The target is a beta-lactamase-inhibitor-like, PepSY-like domain-containing protein from Chitinophaga: MKKTVLFLTAALLSTQLLFAGTKELEASSKLKTALDKEFAGASAIKWYSDDNKTFMARFTLREHSVTAYFDGDGNLLATRRYIQEDQLPLVVANKLAKRYPEEKIRWVVEFQSEGSLVYYVTLENASSWKVIKATSSGSLTVHQNMKKA

The starting binder is a nanobody: QVQLVESGGGLVQAGGSLRLSCAVSGRTFSDFDMGWFRQAPGKEREFVAGINNDGGRKYVADSAKGRFTISRDNAKNSVYLQMDSLKPEDTALYYCAAVRDDYGFGFFLPFVEFYWGQGTQVTVSS

Here is the predicted structure of the unmutated complex.
């Protein structure tokens, strides 16, 4: 994949994937075959699409809740899954603890899209929660912040 | 398309109660985690309470714990906020919000878009 296409695809996939997952459907045989090829052993599989161009599969694999995104040709576009805090890269975990020493990690979403691996870490204190986007090398940015009453 | 319509706001004296309702249409209600947010003039919108798609998980902001109760009725496509022991600090425009469920954590998922209602005013006088 060309560098420009990968970068644009990652940004667009975040927005498009939110909408691709709202209508449950029966997947084509091509999509079912693609899922089995990429994620052999997946169970409790459900498929969704809003535009019949991007397809979201939700399933269980090796005790993880996984979401995978495919195009109509069966190409894997992205995956995301909830992981435990101790599965974060050590550099990410250490930088989070240093920058946010009074926040509690509530959960971690691992997001993988061709050649890119990003962690979304939800931190919480008494007045807010925030989502930190972290690269595997430890670059941290605030992705989302929500005040609590 | 998802449409959310709030009702039940109004003027109440401190210590009183109100029950907010939010009716949801346009999509399968049981696919959504539901929440209540509020915004007072000059303040940021803030989370009040949330409930996941099957009602098994509930979240209530600290300032509302013990006073506010969130519930849902999937047969009526509705979510409710029972507000007791109201304080003047609870005065705000209250919004119903919906987000597609993701294993019970939809409100906290980094890629979600919220569907918002128009809001219902709650005014608590001293």
């Amino acid at each position: 994949m060309k560098k420009t296409v990968l970068f644009l695809t990652a940004a667009l996939l975040s927005t498009q994937l939110l909408f691709a997952g709202t209508k449950e459907l029966e997947a084509s045989s091509k999509l079912k075959t693609a899922l089995d090829k990429e994620f052999a052993g997946a169970s409790a599989i459900k498929w969704y699409s809003d535009d019949n161009k991007t397809f979201m599969a939700r399933f269980t694999l090796r005790e993880h809740s996984v979401t995978a995104y495919f195009d109509g040709d069966g190409n894997l576009l992205a995956t995301r899954r909830y992981i435990q805090e101790d599965q974060l890269p050590l550099v990410v975990a250490n930088k989070l603890a240093k920058r946010y020493p009074e926040e509690k990690i509530r959960w971690v979403v691992e997001f993988q899209s061709e050649g890119s691996l990003v962690y979304y870490v939800t931190l919480e204190n008494a007045s807010s929660w925030k989502v930190i986007k972290a690269t595997s090398s430890g670059s941290l940015t605030v992705h989302q912040n929500m005040k609590k009453a | 398309q998802v449409q959310l319509v709030e009702s039940g706001g109004g003027l109440v004296q401190a210590g009183g109660s109100l029950r907010l309702s939010c009716a949801v249409s346009g999509r399968t209600f049981s696919d959504f985690d539901m929440g209540w947010f509020r915004q007072a003039p000059g303040k940021e919108r803030e989370f009040v309470a949330g409930i996941n798609n099957d009602g098994g998980r509930k979240y209530v902001a600290d300032s509302a714990k013990g006073r506010f109760t969130i519930s849902r009725d999937n047969a009526k496509n509705s979510v409710y906020l029972q507000m007791d022991s109201l304080k003047p600090e609870d005065t705000a425009l209250y919004y119903c919000a919906a987000v597609r469920d993701d294993y019970g954590f939809g409100f906290f998922l980094p890629f979600v878009e919220f569907y918002w209602g128009q809001g219902t005013q709650v005014t608590v006088s001293s």

The site lies mostly on the target's strands, where aromatic and greasy residues (Y82, W107, V109, F111, Y120, W129, V131, M146) sit alongside two arginines, R58 and R80. The nanobody lays its CDR3 loop across this surface, while its framework meets the target's tail, M146 to A149. Residues are numbered sequentially along each chain, not by an antibody scheme.

Every structure and outcome here is a computer prediction, not a measurement. Each candidate mutates the current lead, initially the starting nanobody, and is compared with it. Mutations come in groups, so no outcome can be pinned on just one.

## Candidate 1: Positions 100, 103 and 105

What happens when CDR3 takes R100G, Y103M and F105G? Predicted affinity falls. G100 loses the arginine's contacts with target G21, T22 and Y48, and G105 only grazes target Y82 and W107. M103 still reaches target Y82, but the nanobody shifts. Two glycines probably cost both packing and loop rigidity.

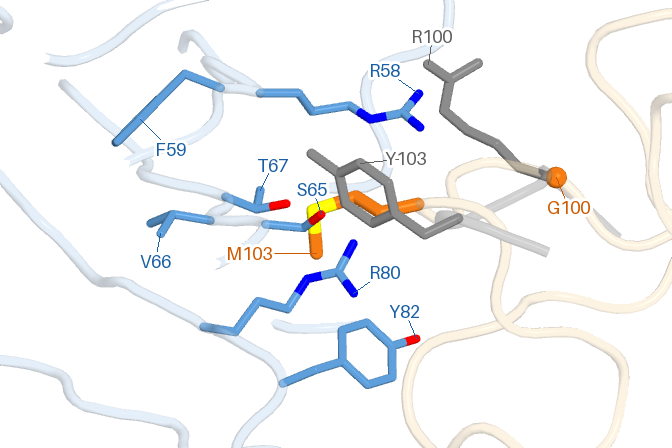
Y103M and R100G near target R58, S65 and Y82, with old side chains gray, new ones orange and target residues blue. Throughout, dashed lines are the polar contacts of just the one model drawn; the text follows the consensus of the predictions, so the two can differ.

## Candidate 2: Positions 103, 107 and 115

How do Y103D, F107L and Y115K fare in CDR3? They make a poorer predicted binder. D103 forms a salt bridge with target R58 and a hydrogen bond with S65, but gives up the tyrosine's packing, including against target Y82. The other two positions make little contact before or after. Pairing charges is evidently no guarantee.

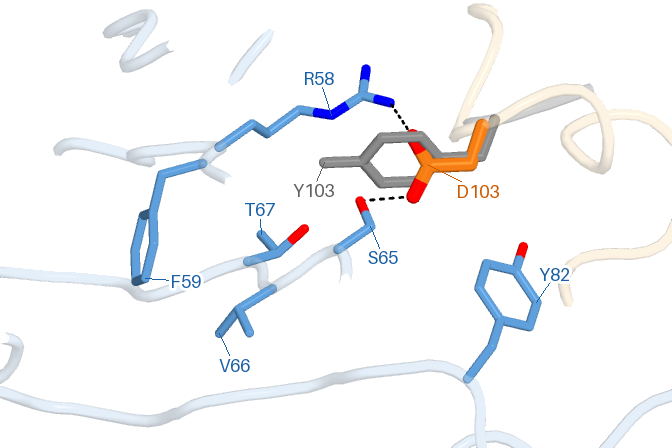
Y103D beside target R58, S65 and Y82.

## Candidate 3: Positions 109 and 110

What about two isoleucines in CDR3, L109I and P110I? The pair is predicted to diminish binding. I109 adds contact with target V109, but I110 loses the proline's contact with target V131 and its backbone hydrogen bond to H143. The pose moves, perhaps because the proline helped shape the loop.

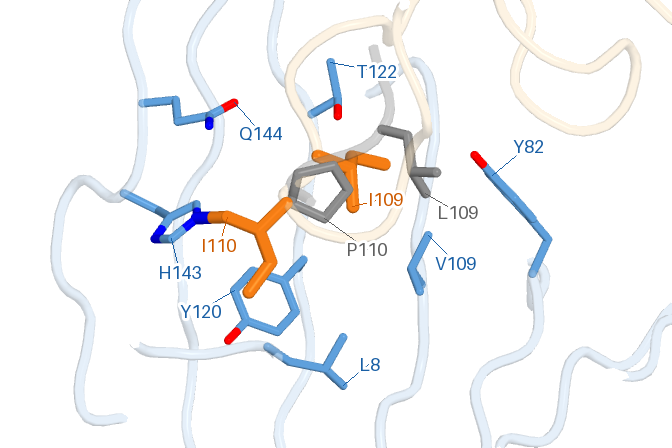
P110I and L109I among target Y82, V109, Y120 and H143.

## Candidate 4: Positions 108 and 111

Can F108V and F111L stand in for two CDR3 rings? This is expected to be a much weaker binder. V108 leaves target W107 and W129 for Q144 and M146, while L111 loses target L18 and Y120. The nanobody docks differently, suggesting that these rings help anchor it.

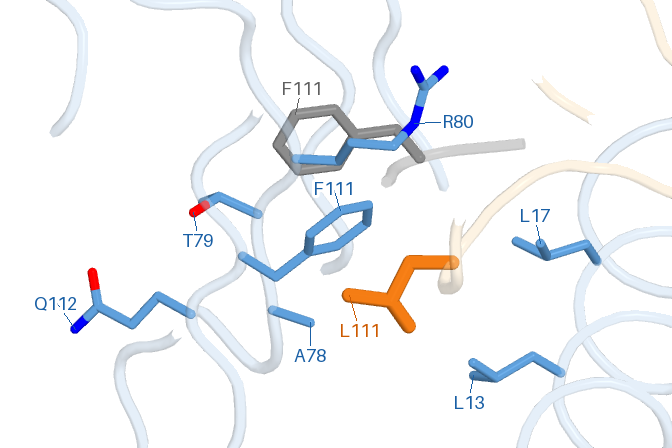
F111L near target R80 and F111, with the old binder laid onto the new pose.

## Candidate 5: Positions 103, 112 and 114

What do Y103R, V112N and F114I do to CDR3? Predicted affinity rises, and this becomes the current lead. R103 keeps only target Y82, a ring that suits arginine's flat, charged tip. N112 brushes target A20, and I114 lets go of target M146.

The gain may lie elsewhere: binder F111 now reaches target V109, binder F107 makes a backbone hydrogen bond to target Q144, and framework F47 meets target K148. Binder F105, however, loses its packing.

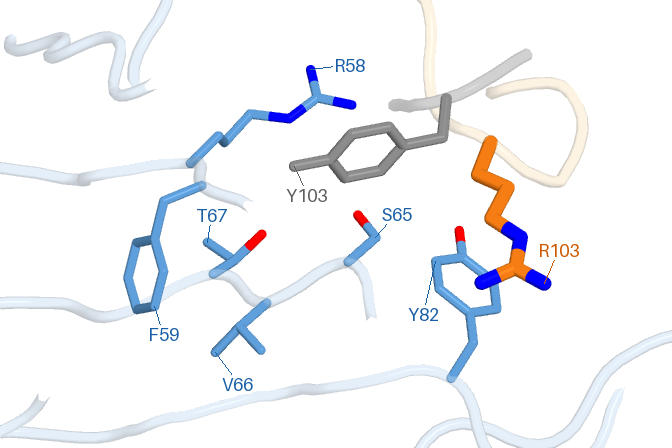
Y103R near target R58, S65 and Y82.

## Candidate 6: Positions 53 and 113

Do N53S in CDR2 and E113Q in CDR3 matter? They give a better predicted binder, which takes over as the current lead. Neither position holds a steady contact before or after. The pose shifts and binder F111 leaves target L18, but the contacts do not explain the gain.

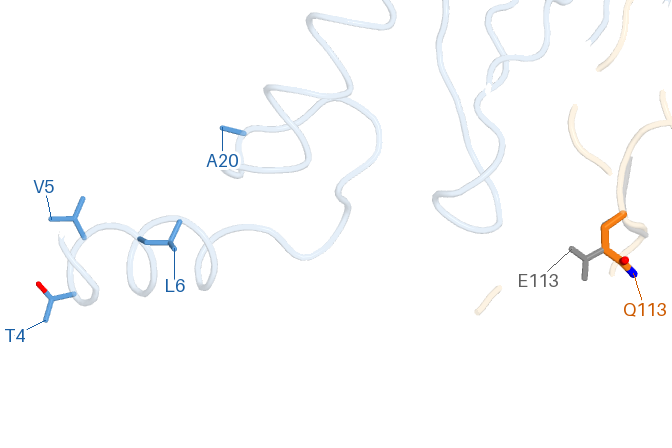
E113Q with target T4, V5, L6 and A20.

## Candidate 7: Positions 101, 108 and 111

How does the current lead take D101F, F108W and F111L? Predicted affinity drops sharply. W108 touches more of the target, adding R106 and W107, but F101 cannot keep the aspartate's salt bridge to target R58. L111 retains only target Y120, where the ring also covered R80, V109 and F111. These losses probably outweigh the tryptophan's reach.

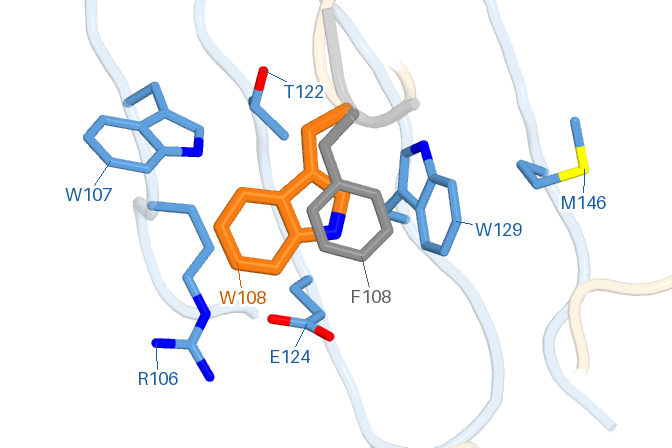
F108W among target R106, W107, T122 and W129.

## Candidate 8: Positions 31, 101 and 108

What if D31H in CDR1 joins D101R and F108Y? The result is a far poorer predicted binder. R101 puts a positive charge where aspartate paired with target R58, and loses contact. Y108 gives up target W129 and the backbone hydrogen bond to T122. Position 31 stays clear of the target.

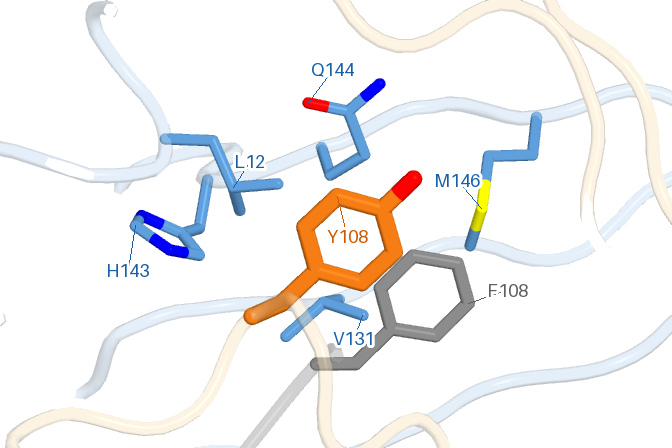
F108Y near target V131, Q144 and M146, with the old binder laid onto the new pose.

## Candidate 9: Positions 109 and 111

Is there room for L109F and F111Y? Together they are predicted to diminish binding. F109 leaves target Y82 and takes over the patch that binder F111 occupied: target R80, V109, F111 and Y120. Y111 keeps just the last two. The pose shifts and binder R103 and G104 also lose target Y82, so filling one patch seems to uncover another.

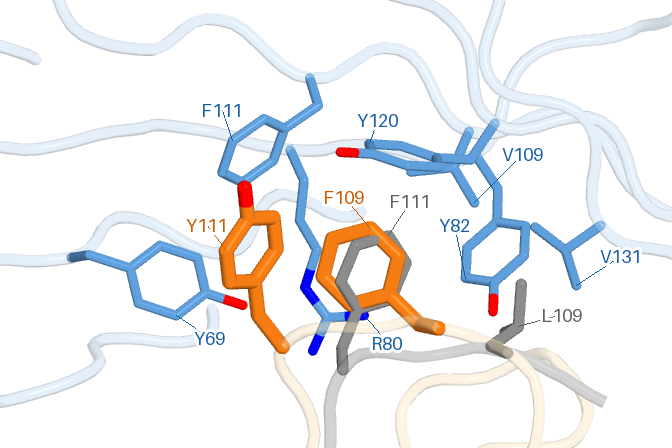
L109F and F111Y around target R80, Y82, V109, F111 and Y120.

## Candidate 10: Positions 101 and 110

Where do D101F and P110D lead? Predicted affinity falls steeply. F101 rests against target Y48 and R58 without the salt bridge. D110 abandons target Y120, V131 and H143, a largely nonpolar surface that likely suits a carboxylate badly. As the pose moves, binder D102 also loses its salt bridge to target R80.

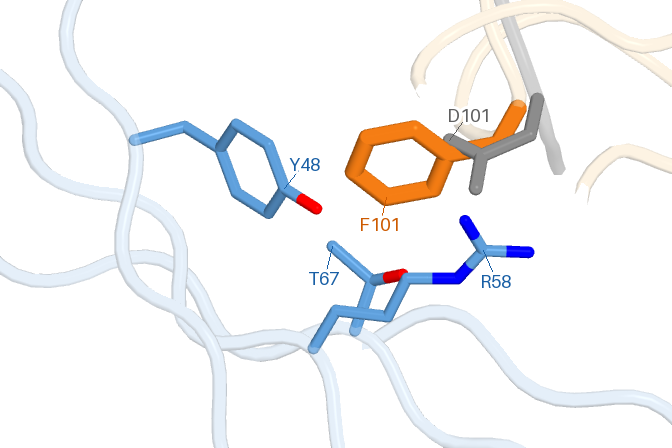
D101F near target Y48 and R58, with the old binder laid onto the new pose.

## Candidate 11: Positions 100 and 111

What comes of R100T with F111Y? The nanobody is expected to be a far weaker binder. T100 loses target Y48. Y111 hydrogen-bonds to target Y82 but leaves V109, F111 and Y120 as the pose shifts. Its hydroxyl may favor a polar partner over the greasy patch.

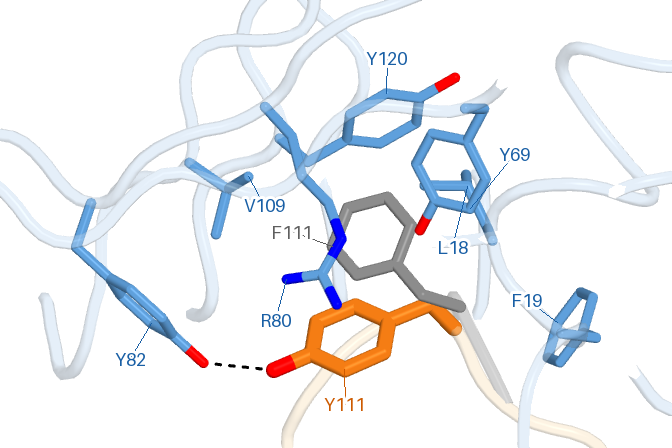
F111Y among target L18, R80, Y82 and Y120.

## Candidate 12: Positions 103 and 110

How about R103V and P110N? They are predicted to diminish binding greatly. In the current lead, R103 lies against target Y82 and W107, and valine appears too short to do the same. Polar N110 loses all the proline's packing and merely skims target Q144 in a shifted pose.

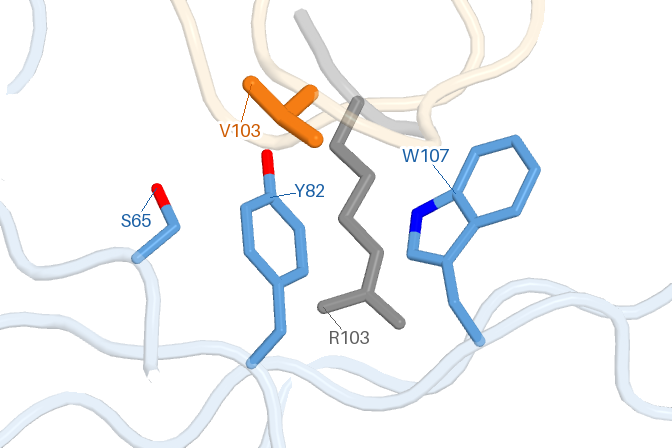
R103V near target S65, Y82 and W107.

## Candidate 13: Positions 109 and 111

What do L109M and F111T bring? A large fall in predicted affinity. M109 trades target Y82 for V109. T111 hydrogen-bonds to target R80 but loses all the ring's packing, and the pose shifts. One polar bond seems a poor exchange for a broad hydrophobic contact.

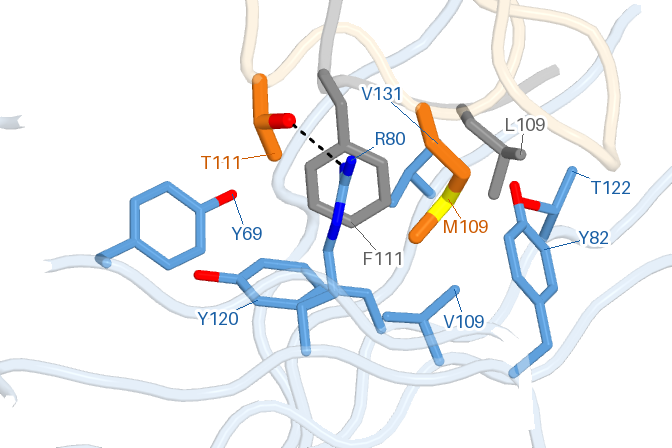
L109M and F111T near target R80, Y82, V109 and Y120.

## Candidate 14: Positions 109 and 111

What changes with L109W and F111Y? This is a poorer predicted binder. Like F109 earlier, W109 leaves target Y82 for the patch around target V109 and F111, while Y111 holds only target Y120. Binder G104 again loses its hydrogen bond to target Y82. A ring at 109 appears to compete with the one at 111.

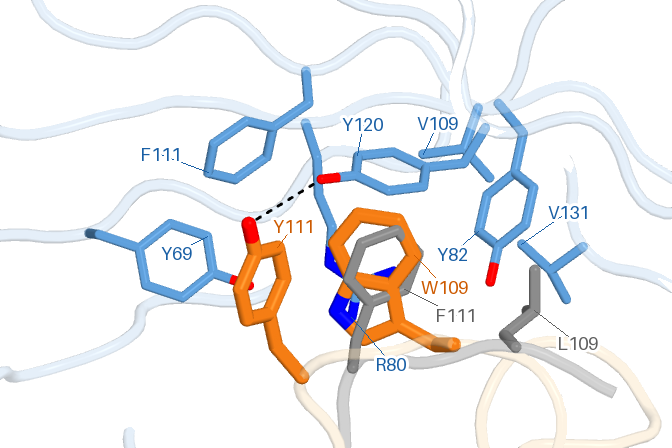
L109W and F111Y around target R80, V109, F111 and Y120.

## Candidate 15: Positions 109 and 110

How does the loop respond to L109N and P110V? Predicted affinity declines. N109 hydrogen-bonds to target Y82 and adds W107, and V110 keeps the proline's partners while adding target Q144. Yet the pose shifts, binder G104 loses target Y82, and binder F108 loses target M146. Local gains may come at the expense of the loop's overall fit.

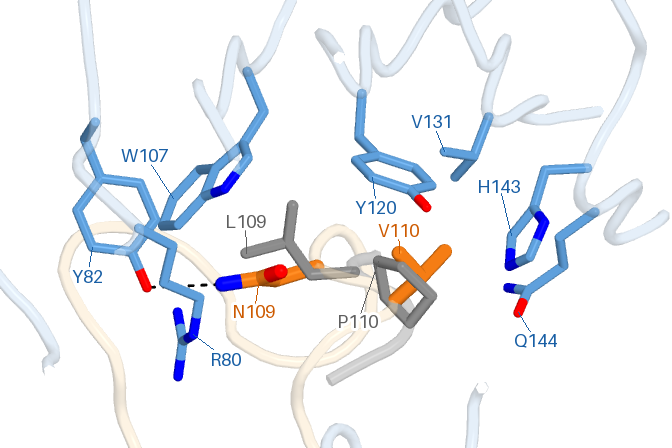
P110V and L109N among target Y82, W107, Y120, V131 and H143.

## Candidate 16: Positions 100 and 111

What is the effect of R100I and F111I? They are expected to make a weaker binder. I100 moves from target Y48 to R58. I111 touches target Y69 and F111 but misses R80, V109 and Y120, suggesting that hydrophobicity alone does not replace the flat ring.

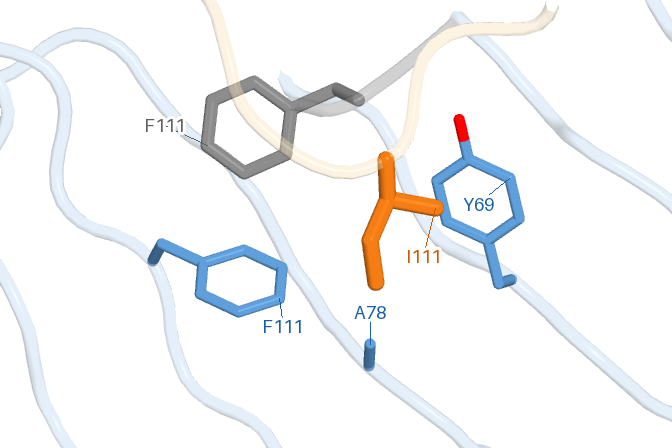
F111I near target Y69 and F111, with the old binder laid onto the new pose.

## Candidate 17: Positions 27, 108 and 112

What follows from R27S in CDR1 with F108Y and N112Q? Predicted affinity plunges. Q112 gains a hydrogen bond to target Y69, and position 27 has little contact either way. Y108 keeps target M146 but again loses W129 and the backbone bond to T122, plausibly the main cost.

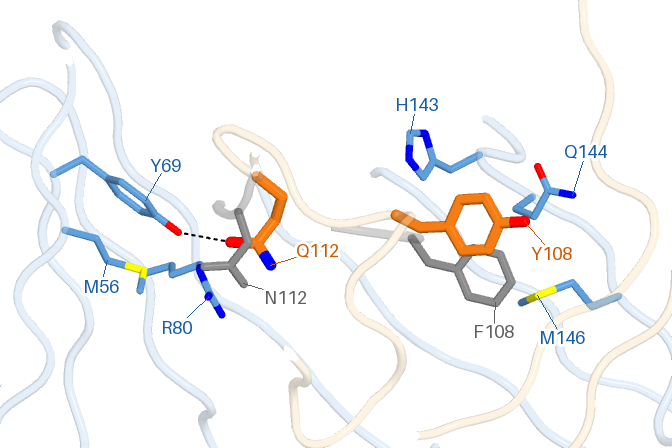
F108Y and N112Q near target Y69, Q144 and M146, with the old binder laid onto the new pose.

## What this target wants

Candidate 6 is the best design, a far better predicted binder than the start, with a confidently modelled interface. It carries N53S, Y103R, V112N, E113Q and F114I: QVQLVESGGGLVQAGGSLRLSCAVSGRTFSDFDMGWFRQAPGKEREFVAGINSDGGRKYVADSAKGRFTISRDNAKNSVYLQMDSLKPEDTALYYCAAVRDDRGFGFFLPFNQIYWGQGTQVTVSS

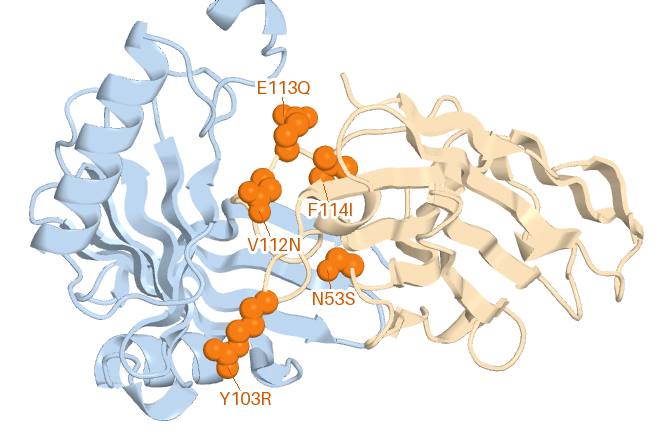
The final complex, with the target pale blue, the binder pale orange and side chains that differ from the start as orange spheres.

The predictions favor a hydrophobic core in CDR3: F108 against target W129 and M146, L109 against target Y82, P110 against target Y120, V131 and H143, and F111 across target R80, V109, F111 and Y120. Every candidate that altered this stretch is a poorer predicted binder, though each carried more than one mutation.

Beside that core, they favor acidic D101 and D102 facing target R58 and R80, and long arginines at 100 and 103 lying against target Y48 and against Y82 and W107, respectively. Framework F37, E46, F47, A61 and S63, never mutated here, hold the target's tail, partly by backbone pairing.

They argue against losing the negative charge at 101, replacing either core phenylalanine even with tyrosine, crowding 109 with a ring, or putting a polar side chain at 110. A new hydrogen bond is a doubtful gain here if it costs packing on the target's aromatic surface.